The target is a protein phosphatase from a flowering plant, possibly a single domain of a larger protein. Its site consists mostly of beta strands, bordered by loops and one face of a helix. The starting design is an 81-residue minibinder.

Target sequence: MFNSNQALHVANIGDSGFIVIRNGAVYDKSSPGSHKFNYPCRIKRGDDPSKFVVVYRIDLDDGDVIVTATDGLFDNLYNREIASVVFKSLQANLKPEEIAAVLAVRAQEVGKSETGWSPFADAVQAAGYVGYTGGKLDDVTVIVSLVQKFSK

Starting design: ETLRLVPSSSSLLGVPAKKPSLTIIYLGDDDEDAEEFVDIFKAAYAAAGDGGSLIRASFTREELIEFADALAEAYGSPSLQ

Folding the sequences together gives this model.
Amino acid sequence: MFNSNQALHVANIGDSGFIVIRNGAVYDKSSPGSHKFNYPCRIKRGDDPSKFVVVYRIDLDDGDVIVTATDGLFDNLYNREIASVVFKSLQANLKPEEIAAVLAVRAQEVGKSETGWSPFADAVQAAGYVGYTGGKLDDVTVIVSLVQKFSK
Amino acid sequence: ETLRLVPSSSSLLGVPAKKPSLTIIYLGDDDEDAEEFVDIFKAAYAAAGDGGSLIRASFTREELIEFADALAEAYGSPSLQ
């Protein structure tokens, strides 16, 4: 981690989000069910939708990967699966655009499936629908951002 | 020494989400940008309205403002006519 003033700032409303992957593992993330540091922006229901803004500040290291995506990704792939795909893709020298495409395709395949495990199925089961399986068909948009150190 | 983001994107269409969402990531200096970033984010969300799920990576204040203006043009201006 660099001792600089630069940080990743994230603002979020709704079910889109991000994860930061460091050395093949999830380092930090947005979460529909958990926020690690953004207490003042955990807003209850109110009149102004902008009151639901959640803000994050994350210190980054060279080589970190940020996956920013709509919920079509996060409902269908577990965070550890996303981290694994990113790690393996970097080992295979895939470019960030190629990694984003792999993630989007895998999320769509799960989303089309009526069987198997997914974060969405877990959430449905937790809501009382025991035995629910499959993904959630949805639009999938993914941005993969690679953190790089540079000098001028 | 400084950090930069090398962004990319991929999108596949499915059943469109009707519940609006927005996520913007921004690499910037803590002390000077945080309040302005949130203000621009709120303006971008208001401009997008019920436009669906959006995500963005931005590297400079100028890129962030350009995104918010593009949303206002795409969603706000036609709906006001």
């Amino acid at each position: 981690m660099f001792n600089s003033n630069q940080a990743l700032h994230v603002a979020n409303i709704g079910d889109s989000g991000f994860i930061v992957i460091r050395n093949g593992a999830v380092y930090d993330k947005s979460s529909p069910g958990s926020h690690k540091f953004n207490y003042p922006c955990r807003i209850k229901r109110g009149d102004d939708p902008s009151k639901f803004v959640v803000v994050y500040r994350i210190d980054l290291d060279d080589g970190d990967v940020i996956v920013t995506a709509t919920d079509g990704l996060f409902d269908n792939l577990y965070n550890r699966e996303i981290a694994s795909v990113v790690f393996k893709s970097l080992q295979a020298n895939l470019k960030p655009e190629e990694i984003a495409a792999v993630l989007a395709v895998r999320a769509q395949e799960v989303g089309k499936s009526e069987t198997g495990w997914s974060p969405f199925a877990d959430a449905v089961q937790a809501a009382g629908y025991v035995g629910y399986t499959g993904g959630k068909l949805d639009d999938v948009t993914v941005i993969v951002s690679l953190v790089q150190k540079f000098s001028k | 020494e400084t950090l930069r983001l090398v962004p990319s994107s991929s999108s596949l269409l499915g059943v469109p989400a009707k519940k609006p969402s927005l996520t913007i990531i921004y690499l910037g200096d803590d002390d000077e940008d945080a309040e302005e970033f949130v203000d621009i984010f709120k303006a971008a969300y208001a401009a997008a309205g019920d436009g669906g799920s959006l995500i963005r990576a931005s590297f400079t204040r100028e890129e962030l403002i350009e995104f918010a203006d593009a949303l206002a043009e795409a969603y706000g201006s036609p709906s006001l006519q």

All structures and outcomes here come from modelling, so they are plausible predictions that have not been measured. Each round makes several replacements in the best design so far, and they are carried forward only if the variant is predicted to improve on it.

## Round 1: E1R/F41M

We assess the E1R/F41M variant for binding, and it is predicted to bind less strongly than the starting design. At the binder's N-terminus, Arg1 still lies against target Lys149 but loses the salt bridge that glutamate made. In the binder's helix, Met41 touches the same target residues as phenylalanine did: Ala11, Asn12, Ile13 and Val53. Pairing positive charges or exchanging a rigid ring for a flexible chain could each be costly.

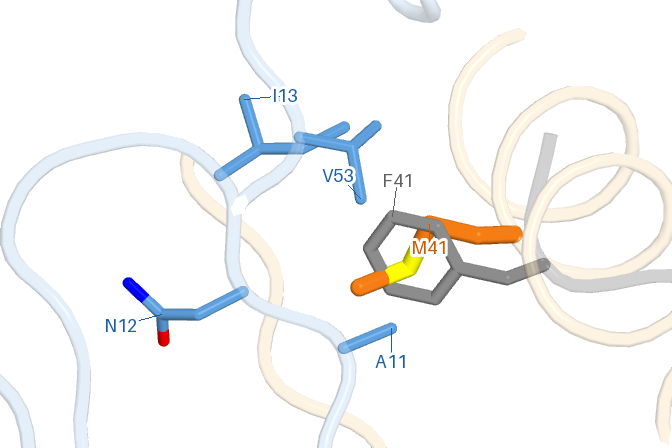
F41M beside target Ala11, Asn12, Ile13 and Val53, with the old side chain gray, the new one orange and the target's residues blue. Here and below, any dashes link polar atoms that lie close in one sampled model; the text follows the consensus of the predictions, so the two can differ.

## Round 2: L13P/A34V

Our model suggests that L13P/A34V enhances recognition of the target, so both replacements are kept. Pro13 preserves the binder loop's backbone hydrogen bond to target Gln108, and nearby binder Val15 gains a backbone bond with target Leu137, perhaps because proline stiffens the loop. In the binder's helix, Val34 grazes target His9, as alanine did, and now Val55 too. Either replacement could be responsible.

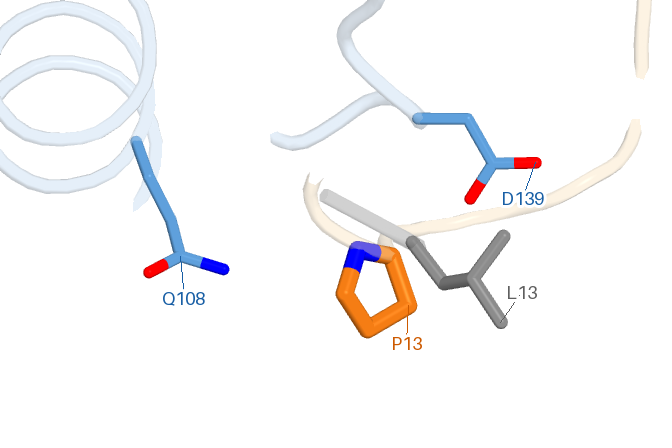
L13P near target Gln108 and Asp139.

## Round 3: V15A/I24V/I25A/I55V

Next comes V15A/I24V/I25A/I55V, predicted to be a looser binder than the best design so far. Each replacement shrinks a hydrophobic side chain. Binder Ala15 loses its backbone bonds with target Leu137 and Asp139. In the binder's strands, Val24 keeps its backbone pairing, but Ala25 no longer reaches target Leu8 or Ile66, and Val55 loses target Val142. These losses may add up.

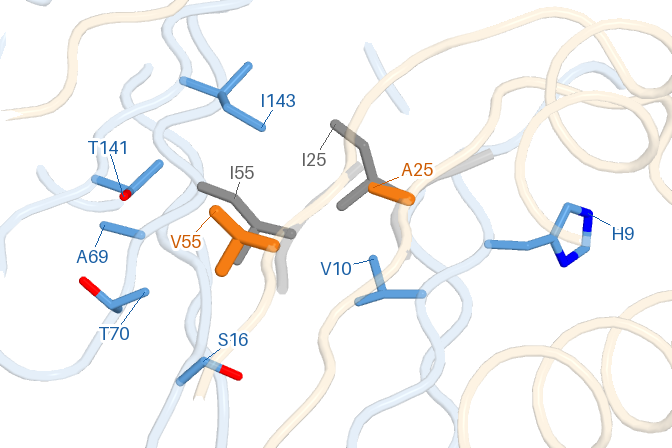
I55V and I25A among target residues including Val10, Ala69, Thr141 and Ile143.

## Round 4: E1L/S8A/P13V/E35S

What E1L/S8A/P13V/E35S is expected to do to binding is improve it, and this variant becomes the best design so far. Binder Leu1 gives up the salt bridge but rests against target Lys149 and Ser151. In the first binder strand, Ala8 fits against target Pro96 and Glu97 as serine did, still pairing with the backbone of target Val144. Binder Val13 keeps the bond to target Gln108, and position 35 has no lasting contact before or after. The contacts do not single out a cause.

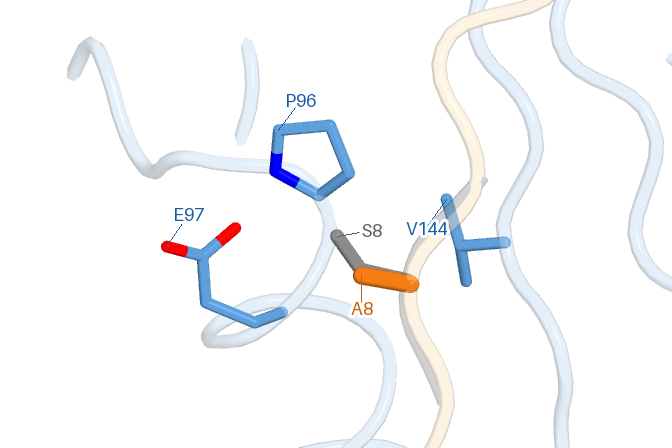
S8A beside target Pro96, Glu97 and Val144.

## Round 5: F41V/A57N

Assessed for binding, the F41V/A57N variant is predicted to hold the target less strongly than the best design so far. Binder Val41 reaches only target Ala11, losing Asn12, Ile13 and Val53. In the third binder strand, Asn57 forms hydrogen bonds to target Thr68 and Ser145, where alanine made only glancing contact. Burying an amide can cost more than its new bonds repay, so either replacement may contribute.

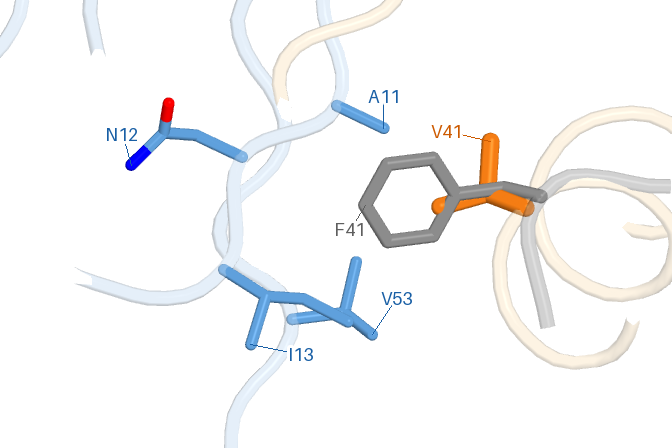
F41V with target Ala11, Asn12, Ile13 and Val53.

## Round 6: L5I/A8T

The model suggests that L5I/A8T hinders recognition. Along the first binder strand, Ile5 touches target Ser145, whereas leucine touched Val147. Binder Thr8 retains alanine's contacts with target Pro96, Glu97 and Val144. Its branched side chain may crowd this spot, although the contacts show no clear defect.

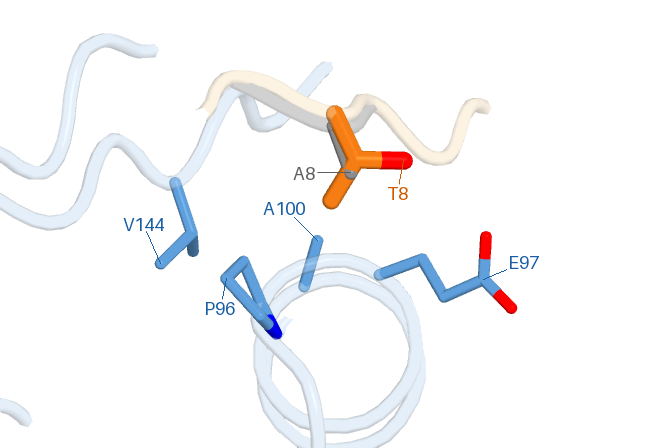
A8T among target Pro96, Glu97, Ala100 and Val144.

## Round 7: A8F/I25R

We evaluate A8F/I25R, and the result is a looser predicted binder than the best design so far. Binder Phe8 loses its backbone pairing with target Val144, and the loop further along loses bonds to target Gln108 and Asp139, suggesting that the ring displaces the strand. Binder Arg25 trades contact with target Ile66 for hydrogen bonds to Thr68 and Ser145, but brings a charge beside the hydrophobic target residues Leu8 and Val10.

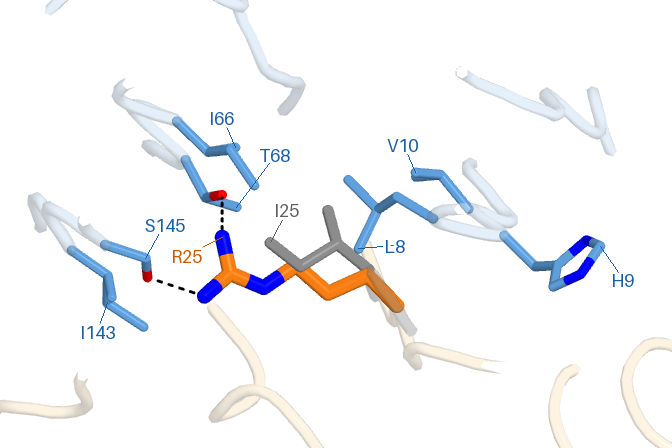
I25R among target Leu8, Val10, Ile66, Thr68 and Ser145.

## Round 8: E32Q/I55V

The expected effect of E32Q/I55V is to reduce binding. In a binder loop, Gln32 loses glutamate's faint contact with target His9. Binder Val55 again loses target Val142, while picking up Thr70. Both variants with valine here have fared worse, which hints that it underfills the space, though it is never tested alone.

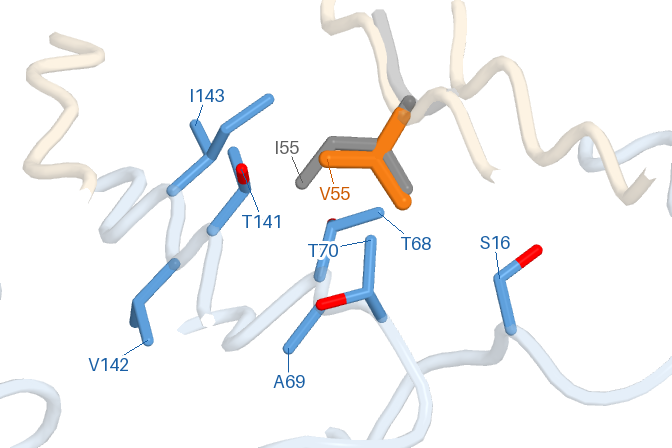
I55V against target Thr68, Ala69, Thr70, Thr141, Val142 and Ile143.

## Round 9: L1F/L12E

When assessed, the L1F/L12E variant is predicted to bind about as strongly as the best design so far, which stays in place. Binder Phe1 exchanges target Ser151 for Phe2. Binder Glu12 keeps leucine's contacts with Ala104, Val105 and Gln108 on the target's helix, and its backbone pairing with target Val140. Glutamate's methylene groups may provide enough packing here.

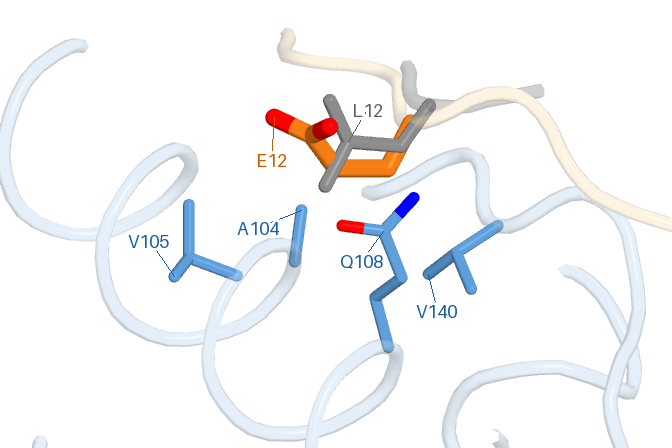
L12E beside target Ala104, Val105, Gln108 and Val140.

## Round 10: T2R/V13P/V15D/D30A

Our model suggests that T2R/V13P/V15D/D30A leaves recognition essentially unchanged, so it is not kept. Binder Arg2, Pro13 and Ala30 preserve their backbone bonds to target Phe150, Gln108, and Asn5 and Arg57, respectively. Binder Asp15 stops packing against target Leu137 and shifts its backbone bond from Asp139 to Leu137. These positions work largely through the main chain, which may explain their tolerance.

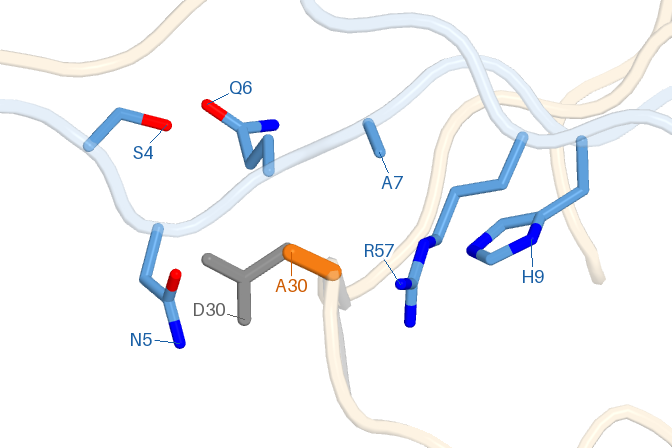
D30A near target Asn5, Gln6 and Arg57.

## Round 11: F37I/Y45T

With F37I/Y45T, the result is predicted to be a far looser binder than the best design so far. Both replacements remove rings from the binder's helix. Ile37 keeps target His9 but loses Val10 and Ala11. Tyr45 lay against target Ile13, Ile43 and Pro49, whereas threonine only brushes Ile13 and Pro49. The shorter side chains probably leave this hydrophobic surface poorly covered.

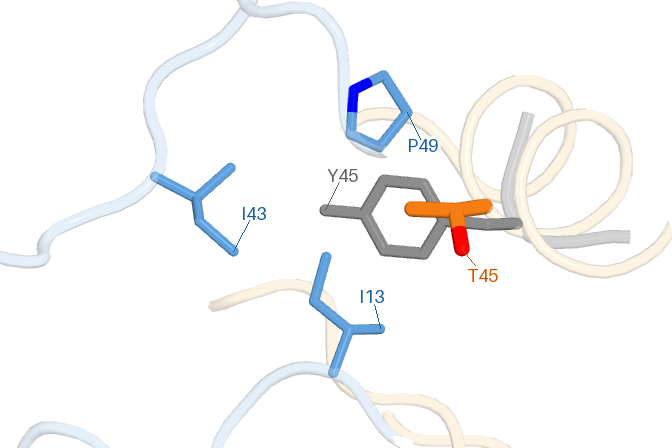
Y45T with target Ile13, Ile43 and Pro49.

## Round 12: R4M/V6L/S9L/Y26N

What R4M/V6L/S9L/Y26N does to predicted binding is reduce it sharply. In the first binder strand, Met4 loses arginine's side-chain hydrogen bond to target Gln148, while Leu6 and Leu9 keep the existing contacts with target Gln148 and Ile143. In the second strand, Asn26 still pairs with the backbone of target His9 but no longer packs against it. Positions 4 and 26 are the likeliest causes.

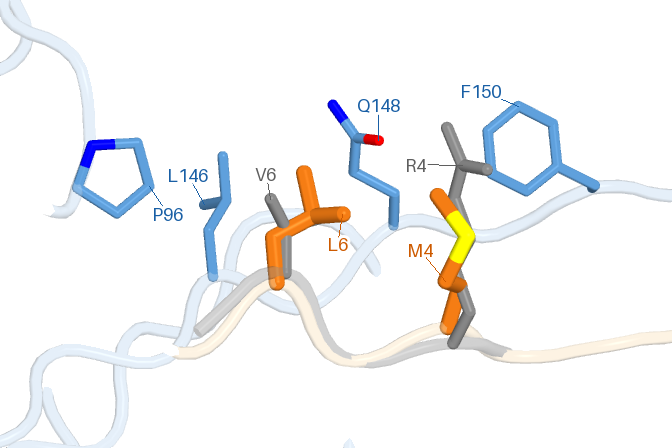
V6L and R4M near target Pro96, Leu146, Gln148 and Phe150.

## Round 13: V13P/I55L

The V13P/I55L variant is assessed next and is predicted to bind about as strongly as the best design so far, so it is set aside. Proline at binder position 13 again comes with a backbone bond between binder Val15 and target Leu137. Binder Leu55 swaps target Val142 for Thr70, just as valine did in round 8. Side-chain volume may therefore matter more than that particular contact.

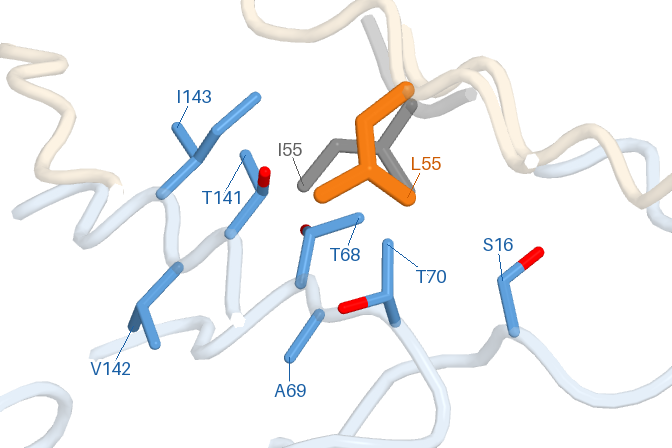
I55L against target Thr68, Ala69, Thr70, Thr141, Val142 and Ile143.

## Round 14: A8I/K18Q

The model suggests that A8I/K18Q hinders recognition. Binder loop position 18 has no stable contact with either side chain. Binder Ile8 loses target Glu97 and the backbone pairing with Val144, and binder Leu3 comes away from target Gln6, Leu60 and Val147. As with phenylalanine, bulk at position 8 appears to pry the strand loose.

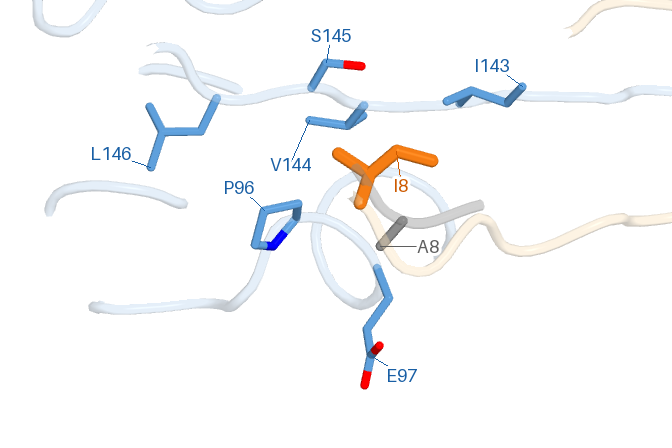
A8I beside target Pro96, Glu97 and Val144.

## Round 15: L1E/I25A/D29P/F41V

Evaluating L1E/I25A/D29P/F41V gives about as tight a predicted binder as the best design so far, which is retained. Binder Glu1 restores the salt bridge with target Lys149, and Pro29 keeps a backbone bond to target His9. Binder Ala25 loses target Ile66, and Val41 loses target Asn12 and Val53. Gains may offset losses, but these smaller side chains are evidently tolerable in some combinations, so they cannot simply be blamed for rounds 3 and 5.

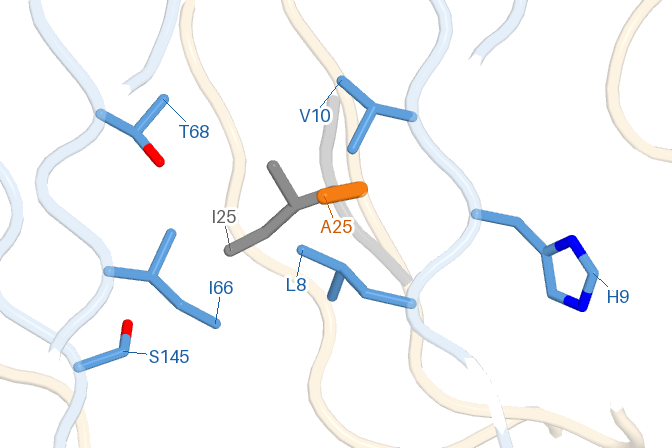
I25A near target Leu8, Val10 and Ile66.

## Round 16: T23Y/Y26K

T23Y/Y26K is expected to reduce binding greatly. In the second binder strand, Thr23 made hydrogen bonds to target Asn12, Ser16 and the Gly17 backbone. Tyrosine touches more of the target, including Val10 and Phe18, but makes none of these bonds. Binder Lys26 also gives up packing against target His9. The added bulk probably cannot make up for the lost polar fit and ring contact.

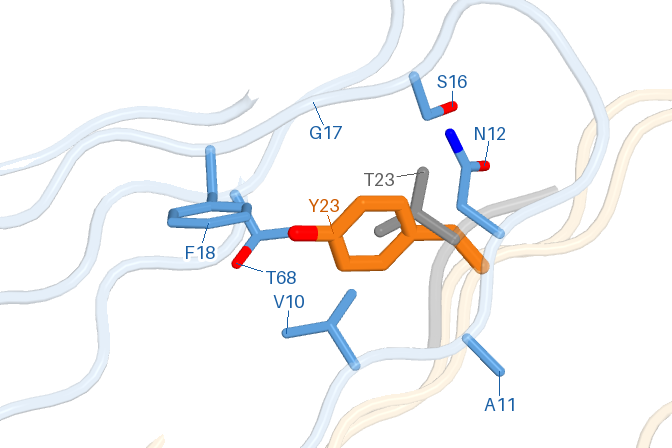
T23Y among target Val10, Asn12, Ser16, Gly17, Phe18 and Thr68.

## Round 17: S11N/P16H/Y26H/Y45E

On assessment, the S11N/P16H/Y26H/Y45E variant is predicted to bind far less strongly than the best design so far. Binder Asn11 keeps the hydrogen bond to target Thr141, His16 loses a marginal contact with target Asp139, and His26 still lies against target His9. The clearest loss is at binder position 45, where glutamate leaves target Ile13 and Pro49 and touches only Ile43. A charge probably suits this nonpolar patch poorly.

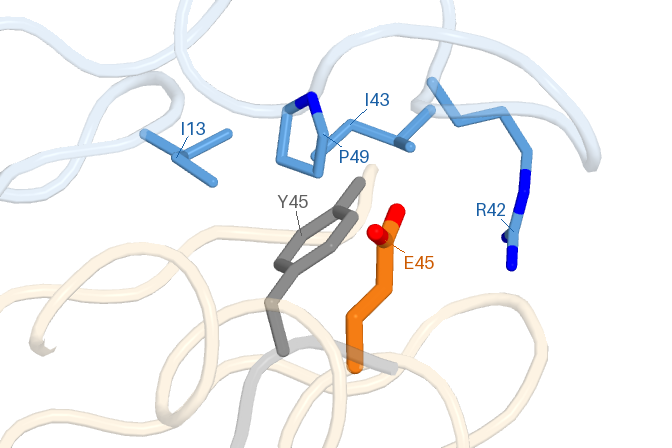
Y45E near target Ile13, Arg42, Ile43 and Pro49.

## Round 18: L1E/S9E

Our model suggests that L1E/S9E enhances recognition, and both replacements are carried forward. Binder Glu1 trades target Ser151 for Phe2 and stays against Lys149, this time without a salt bridge. Binder Glu9 keeps serine's contact with target Ile143 and extends to Thr141. Its longer reach may help, although the two effects cannot be separated.

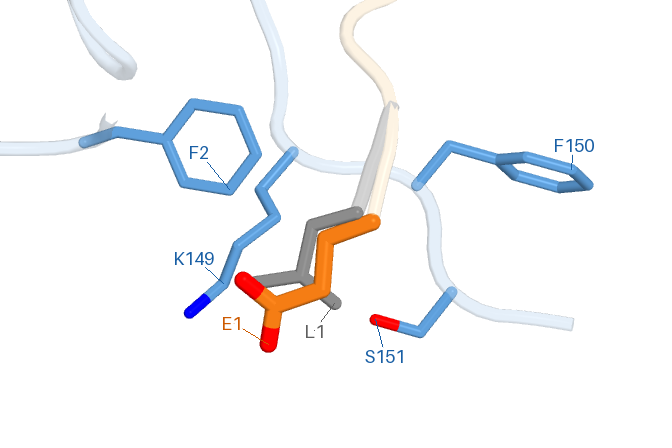
L1E near target Phe2, Lys149, Phe150 and Ser151.

## Round 19: V15L/S21P/V38F/K42N

We evaluate V15L/S21P/V38F/K42N, which is predicted to be a far looser binder than the best design so far. The model cannot place it reliably, so only the old contacts offer clues. Binder Ser21 touched target Gly14 and hydrogen-bonded to Ser16; proline lacks the hydroxyl and may distort the strand. Binder Val15 held target Leu137 and Asp139, while binder Val38 and Lys42 only skimmed the target. The cause remains uncertain.

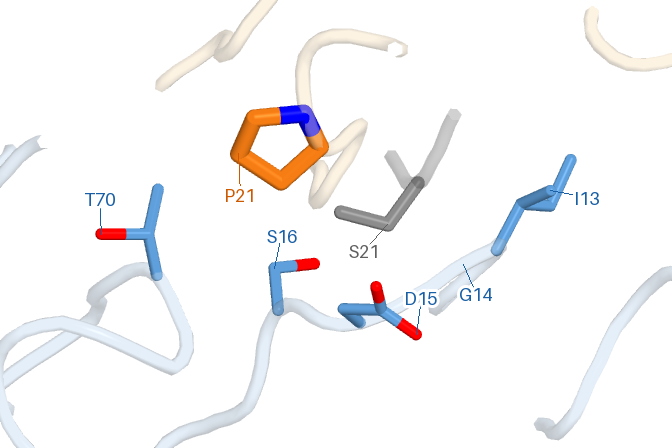
S21P near target Ile13, Gly14, Asp15, Ser16 and Thr70.

## What this target wants from a binder

The overall best comes from round 18 and is predicted to bind far better than the start, with a confidently modelled interface. It carries S8A/S9E/L13V/A34V/E35S, and position 1 is glutamate once more.

Final design: ETLRLVPAESSLVGVPAKKPSLTIIYLGDDDEDVSEFVDIFKAAYAAAGDGGSLIRASFTREELIEFADALAEAYGSPSLQ

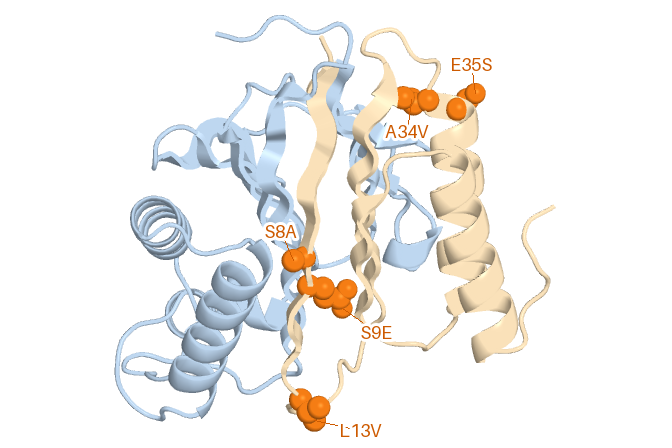
The final complex, with the target pale blue, the binder pale orange and side chains that differ from the start as orange spheres.

The predictions favor a binder that pairs backbones with two target strands, one running from Val140 to Phe150 and the other from Ala7 to Ile13. In the binder's first strand, they favor a small side chain at position 8, with alanine preferred to threonine, isoleucine or phenylalanine. The best design also has Arg4 bonding to target Gln148 and Glu9 reaching across target Thr141 and Ile143.

In the binder's second strand, the predictions favor compact, hydrogen-bonding Thr23 and aromatic Tyr26, and every variant lacking that tyrosine fares far worse. They also favor the rings of binder Phe37 and Tyr45 over the target surface around Val10, Ala11 and Ile13, and isoleucine or leucine at binder position 55. Binder Ile25 and Phe41 add hydrophobic contact but seem less essential, while positions 1, 2, 12, 13 and 30 accept varied side chains.

Because replacements always come in groups, these preferences are inferences. On that basis, the predictions argue against bulk at binder positions 8 and 23, shorter or charged side chains in place of the rings at 26, 37 and 45, and changes that break the backbone pairing.